The target was a 3-hydroxyacyl-CoA dehydrogenase NAD-binding domain-containing protein from Bacillaceae.

Target sequence: MSNSKITLSEELQRFNPVTVIGAGTIGISWTALFLAYGLTVRVNDPRPDLKEVVLNGIEQIKPTLKALGLPTENLTDHLEIEQDLERSLQGSAVVQENGPERVEFKQELFSKIEKAVTKETLLLSSTSGIPSSEIAKGMKNPGRLLIGHPFNPRISFRSLKWYQENIQKFKPLMMPLLSINH

Starting minibinder: MRRSRRRRELLQALMEIVEEMKPQMVKLVEKEAEKIEDGSPSPSSIPNLPFLLNMVMDFDAMIDASQ

All structures and outcomes described here were computed, and none was measured in an experiment.

The first mutant, Asp58Pro, was a poorer predicted binder than the starting design. Asp58, in the binder's second helix, had only grazed the target's Ser126, Gly148 and His149, and the mutant could not be placed reliably on the target. Proline lacks a backbone amide hydrogen and may have distorted the helix, besides removing a polar side chain. The starting sequence remained the working design.

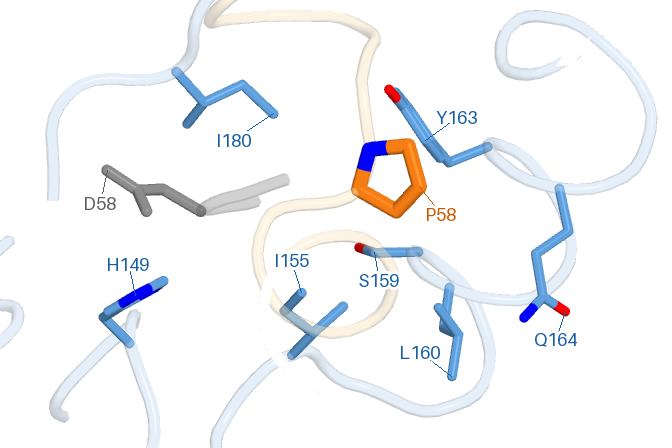
Asp58Pro, laid onto the earlier design's pose near target His149, Ile155 and Ser159, with the old side chain gray, the new one orange and target residues blue. Dashes in these pictures mark polar contacts in a single prediction; the text follows the consensus of the predictions, so the two can differ.

Leu10Ile, in the first helix, was expected to give a weaker binder. Both side chains lay against the target's Phe15, Val94 and Leu122, but the binder moved, and its Phe59 and Met62 lost contact with target Leu33 and Trp30, respectively. Isoleucine branches closer to the backbone and may have fitted this hydrophobic patch less comfortably. Leucine was retained.

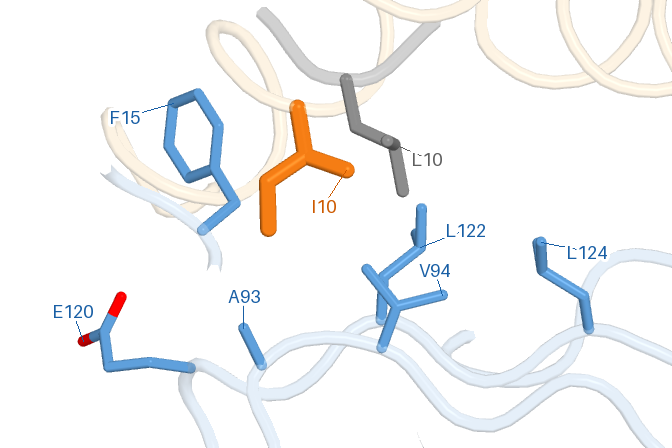
Leu10Ile beside target Phe15, Val94 and Leu122.

The Gln24Arg mutant was a far better predicted binder. Gln24, in the first helix, had rested against target Leu68. Arginine preserved that contact and added a hydrogen bond to the Leu68 backbone. Leu68 ends a target helix, where carbonyl groups are often free to accept such bonds, so the long, positive side chain was plausibly well suited to the site. The binder also resettled, bringing its Met21 against target Tyr37 and its Arg7 against target Leu122. This mutant became the working design.

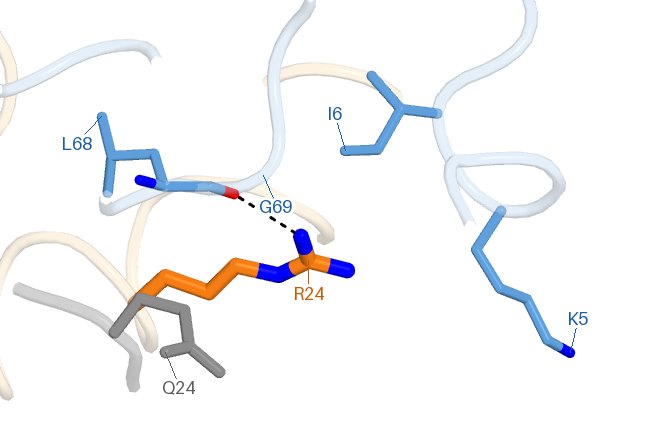
Gln24Arg near target Leu68 and Gly69, with the old binder laid onto the new pose.

With Glu30Ala, the binder was expected to be weaker than the working design. Glu30, in the first helix, had no persistent partner on the target, whereas alanine touched target Phe170. The binder shifted, however, and its Arg7 lost both a hydrogen bond to the target's Lys119 backbone and contact with Leu122. Other contacts formed, so the cause of the decline was unclear. The substitution was dropped.

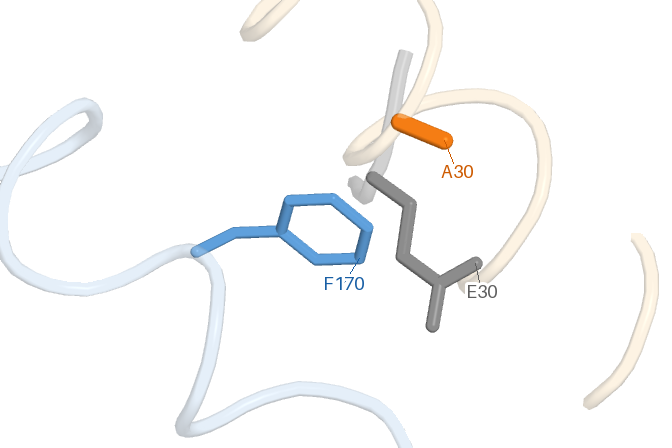
Glu30Ala beside target Phe170, with the old binder laid onto the new pose.

Combining Arg7Asn and Leu10Phe in the first helix produced a poorer predicted binder. Arg7 had bonded to the target's Lys119 backbone and lain along Glu120, Thr121 and Leu122, albeit near the positive Arg144. The shorter asparagine only brushed Leu122. Phenylalanine at position 10 kept target Phe15 and Leu122, left Ala93 and reached Val94 and Leu124, and the binder moved. Lost reach at position 7 or added bulk at position 10 could have been responsible, and neither substitution was kept.

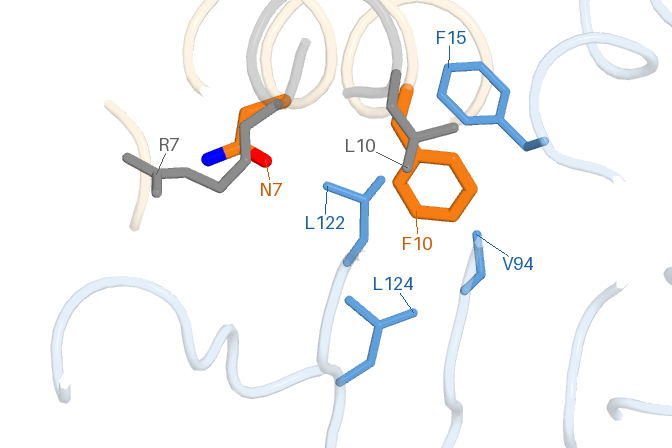
Leu10Phe and Arg7Asn with target Phe15, Val94, Leu122 and Leu124, the old binder laid onto the new pose.

The Ile36Trp and Val56Ser double mutant was also expected to be a weaker binder and was set aside. Ile36, late in the first helix, had nestled against the target's Trp162, Lys169 and Phe170, whereas tryptophan found no lasting contact in the shifted complex. Neither valine nor serine engaged the target consistently at position 56 in the second helix. The large indole may not have fitted, although serine could also have destabilized the binder's own helix.

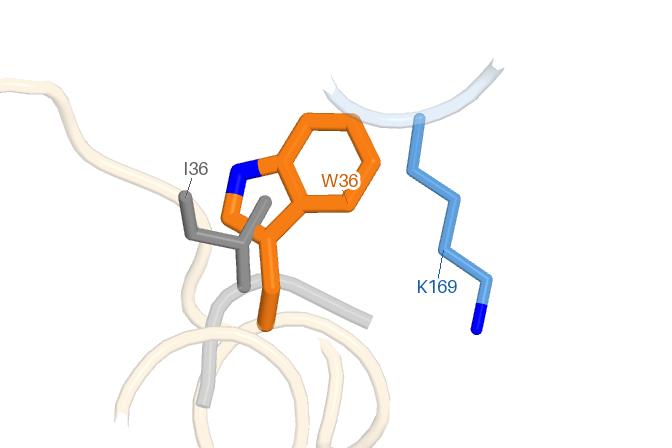
Ile36Trp near target Lys169, with the old binder laid onto the new pose.

Met57Glu gave a predicted binder of about the same strength. Methionine, in the second helix, had touched target Pro150, while glutamate only skimmed Ser128 and His149. That a charged residue could replace a hydrophobic one suggested that this contact contributed little. The working design was unchanged.

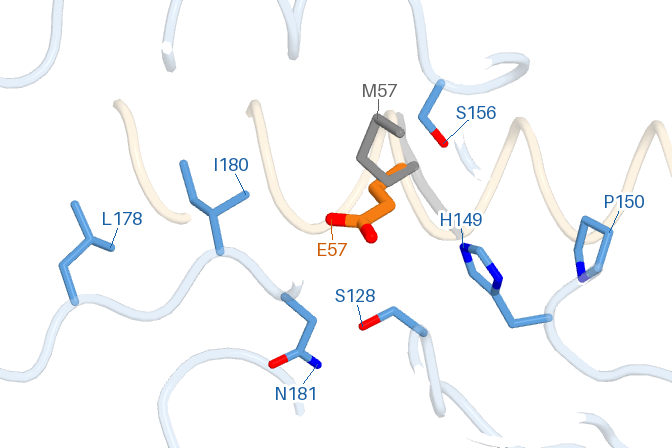
Met57Glu near target Ser128, His149 and Pro150.

A far weaker binder was expected from Glu20Pro together with Asp58Ser. Glu20 had made only glancing contact with target Tyr37, and proline, which tends to bend a helix, had no stable partner. In the working design, Asp58 was hydrogen-bonded to the target's Trp30 and Ser126. Serine still touched Trp30 but formed neither bond, and the binder was displaced. Both a disturbed first helix and the loss of the carboxylate were plausible causes, so neither could be singled out. The pair was discarded.

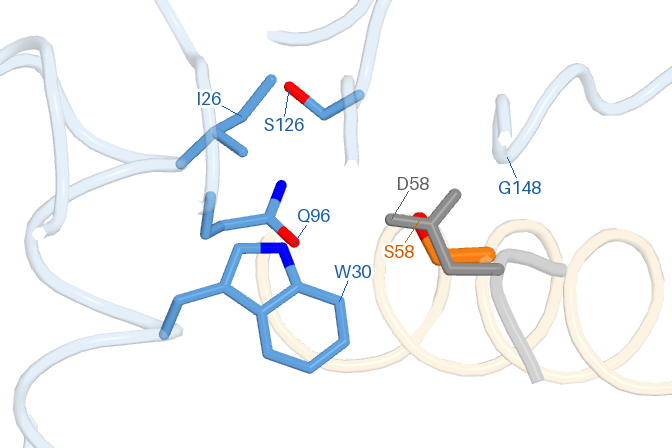
Asp58Ser near target Trp30, Gln96 and Ser126.

Asp60Glu, in the second helix, yielded a poorer predicted binder despite preserving the charge. Aspartate had sat against target Ile155, whereas glutamate made only faint contact with Arg158, Ser159 and Trp162. The binder shifted, separating its Met21 from target Tyr37 and its Arg7 from target Lys119 and Leu122. Side-chain length appeared to matter here, and aspartate was retained.

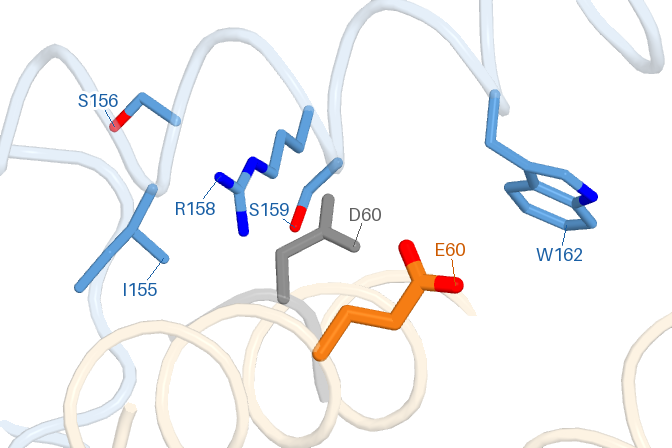
Asp60Glu near target Ile155, Arg158, Ser159 and Trp162.

The mutant carrying Ile46Gln and Leu53Gln was expected to be a stronger binder. Position 46, in the loop between the binder's helices, had no regular target contact with either residue. At position 53, in the second helix, glutamine lay against target Tyr163 as leucine had. Elsewhere, binder Asn54 gained a hydrogen bond to the target's Thr25 backbone, and binder Val29 met target Trp162 while Ala33 and Leu49 left it. Polar side chains may have suited these sites better, but the local contacts did not explain the gain or assign it to either substitution. Both joined Gln24Arg in the working design.

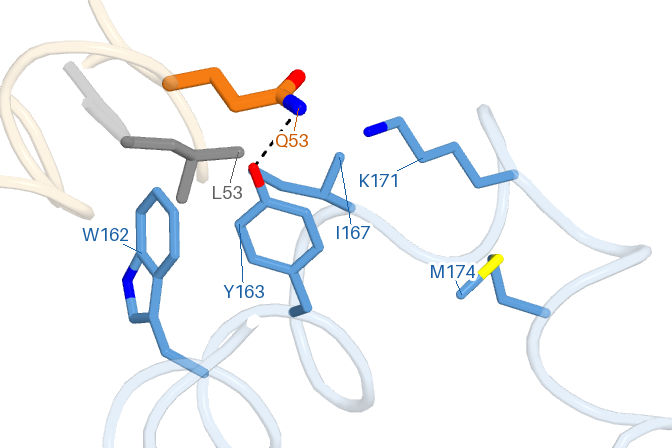
Leu53Gln near target Trp162, Tyr163 and Ile167.

Met25Asn was a far poorer predicted binder than this new working design. Met25, in the first helix, had leaned on target Leu68 alongside binder Arg24, and with asparagine no dependable binding arrangement emerged. A short, polar side chain was probably unable to cover the leucine as the flexible, hydrophobic methionine had. Methionine stayed.

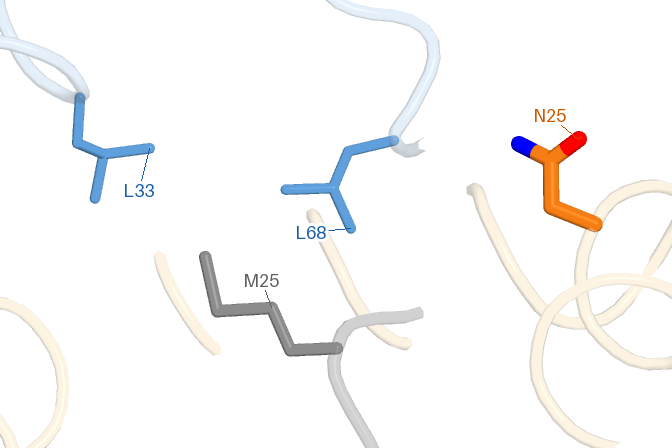
Met25Asn, laid onto the earlier design's pose, near target Leu33 and Leu68.

Predicted binding was essentially unchanged by Ala13Pro. Like alanine, proline sat against the target's Glu11 and Phe15. Binder Arg7 exchanged its hydrogen bond to the target's Lys119 backbone for one to the Leu146 backbone, suggesting that this end of the first helix could adjust. The contacts did not show why a proline within the helix was tolerated, and it was not carried forward.

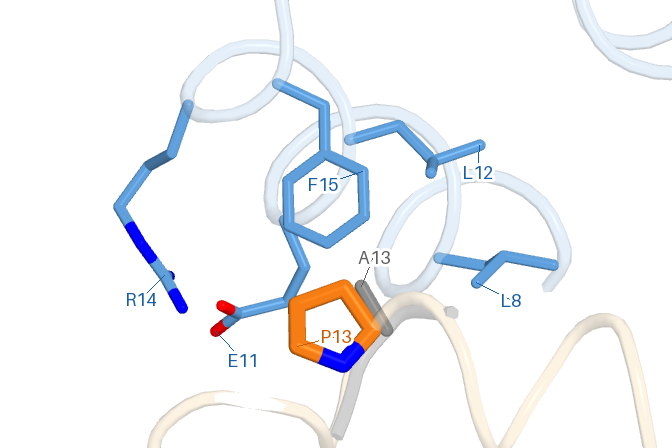
Ala13Pro beside target Glu11 and Phe15.

Pairing Leu14Phe with Met57Gly gave a mutant expected to be a weaker binder. Leu14, in the first helix, had occupied a hydrophobic site formed by the target's Phe15, Phe34 and Leu124, and phenylalanine additionally reached Trp30 and Leu122. Position 57 remained peripheral, with methionine grazing target Ser159 and glycine grazing Gly148. The ring may have crowded its site, or glycine may have loosened the second helix in a way that glutamate had not. Neither was adopted.

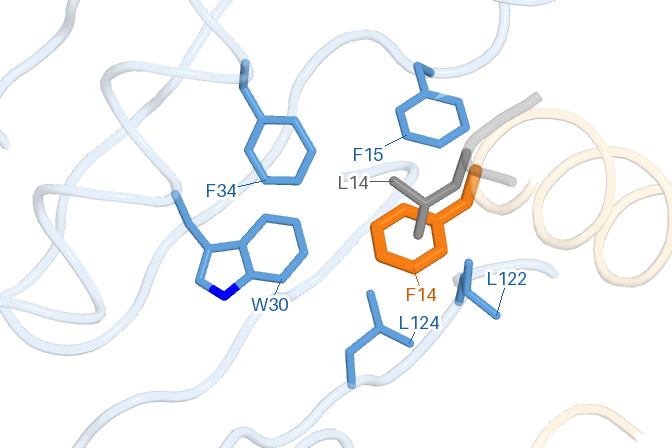
Leu14Phe among target Phe15, Trp30, Phe34, Leu122 and Leu124.

Phe59Leu with Ala65Lys, both in the second helix, made a far poorer predicted binder. Phe59 had spanned the target's Trp30 and Leu33, but leucine reached only Trp30. Ala65 had fitted against target Ile147, whereas lysine merely brushed Leu146, Gly148 and Pro150. The binder moved, and its Phe51 and Asn54 lost target Leu65 and Thr25, respectively. Each substitution removed a hydrophobic contact and could have contributed, and both were rejected.

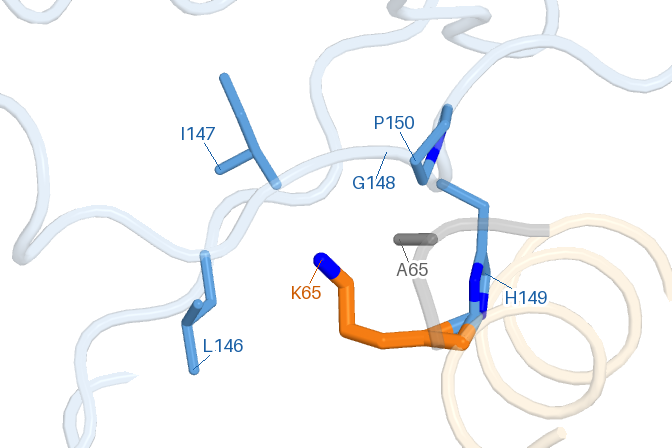
Ala65Lys near target Leu146, Ile147, Gly148 and Pro150.

The Arg6Glu and Glu37Asp mutant, altered at opposite ends of the first helix, was a comparable predicted binder. Glutamate at position 6 kept contact with target Glu120 but lacked arginine's hydrogen bond to the Arg14 backbone. Aspartate at position 37 formed a salt bridge with target Lys169, which glutamate had scarcely reached. These effects may have cancelled or may both have been small. The working design stood.

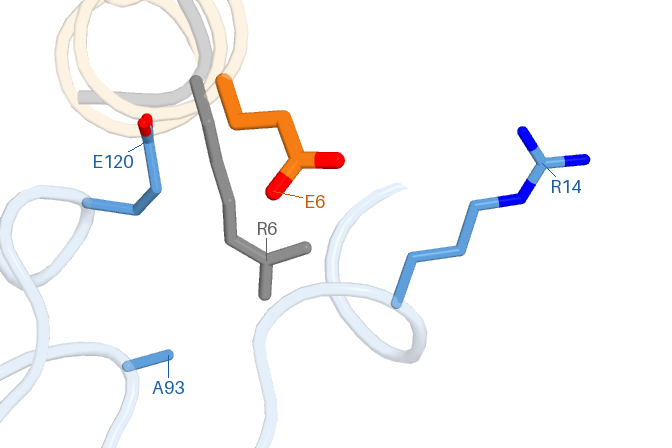
Arg6Glu near target Arg14, Ala93 and Glu120.

Introducing Arg24Phe and Pro47Phe was expected to produce a far weaker binder. Arg24 had touched target Leu68 and bonded to its backbone, while Pro47, in the binder's loop, had lightly contacted target Thr64. The mutant had no reliably modelled position on the target. Phenylalanine cannot donate that side-chain hydrogen bond, consistent with the earlier benefit of arginine, but replacing proline may also have reshaped the loop. Both substitutions were abandoned.

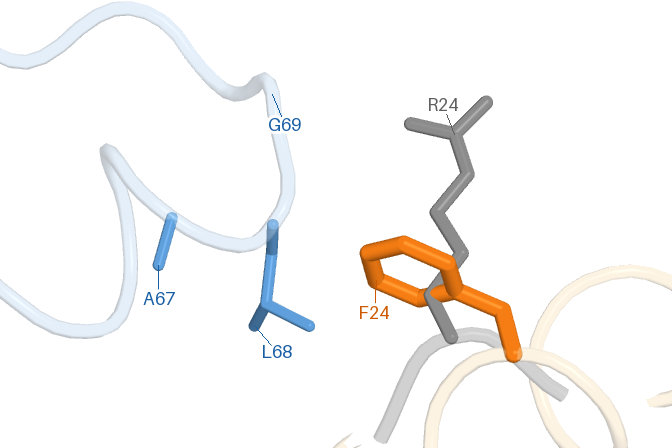
Arg24Phe, laid onto the earlier design's pose, near target Ala67, Leu68 and Gly69.

Leu28Phe, in the first helix, resulted in a far poorer predicted binder. Leucine had fitted against the target's Ala67 and Leu68, whereas phenylalanine lay against Thr64 and Ala67 and lost Leu68. The binder shifted, drawing its Leu14 away from target Phe34 and its Val29 away from target Trp162. The rigid ring was probably too bulky for this spot, and leucine was kept.

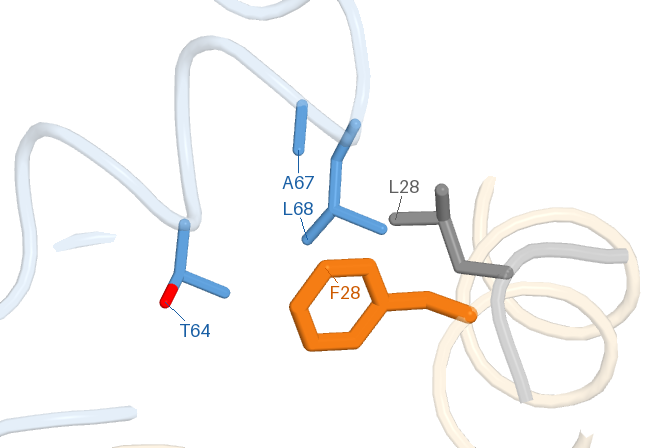
Leu28Phe beside target Thr64, Ala67 and Leu68.

Asp64Lys, near the end of the second helix, was expected to be neither a stronger nor a weaker binder. Aspartate had formed a salt bridge with target Arg158, while lysine lay against the similarly charged Arg154. Tolerance of this charge reversal suggested that the bridge contributed little, perhaps because it was exposed to solvent. The substitution was not adopted.

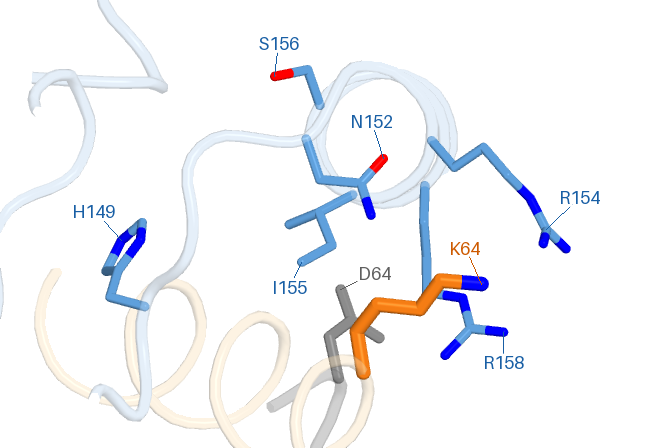
Asp64Lys near target Arg154 and Arg158.

The best design overall carried Gln24Arg, Ile46Gln and Leu53Gln. It was a far better predicted binder than the starting design, and its interface was modelled with confidence.

Final sequence: MRRSRRRRELLQALMEIVEEMKPRMVKLVEKEAEKIEDGSPSPSSQPNLPFLQNMVMDFDAMIDASQ

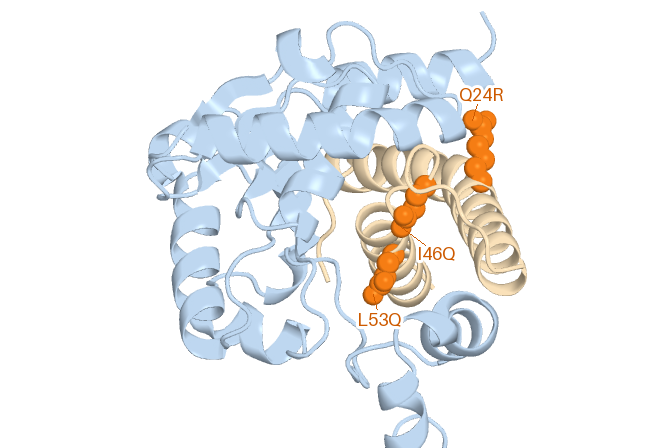
The whole final complex, with the target pale blue, the binder pale orange and the side chains that differ from the start shown as orange spheres.

The predictions most clearly favored a close fit around target Leu68. This came from arginine at binder position 24, bonding to the target backbone, supported by hydrophobic methionine at 25 and leucine at 28. A short polar residue at 25 or an aromatic ring at 28 was strongly disfavored. Against the target's Phe15, Phe34, Leu122 and Leu124, leucines at binder positions 10 and 14 were preferred, and no mutant with a different shape there improved on them.

In the second helix, the favored arrangement placed binder Phe51, Met55, Phe59 and Met62 along the target's hydrophobic surface, which included Trp30, Leu33 and Leu65. Binder Asn54 bonded to target Thr25 and Ser29, and binder Asp58 to target Trp30 and Ser126. The predictions also favored the short aspartate at binder position 60 and, from paired substitutions only, arginine at 7, isoleucine at 36, alanine at 65 and glutamines at 46 and 53. Charge changes at binder positions 57 and 64 made little predicted difference. Proline at 58 was disfavored, as were the mutants that brought larger aromatic side chains into existing hydrophobic contacts, even when they touched more of the target.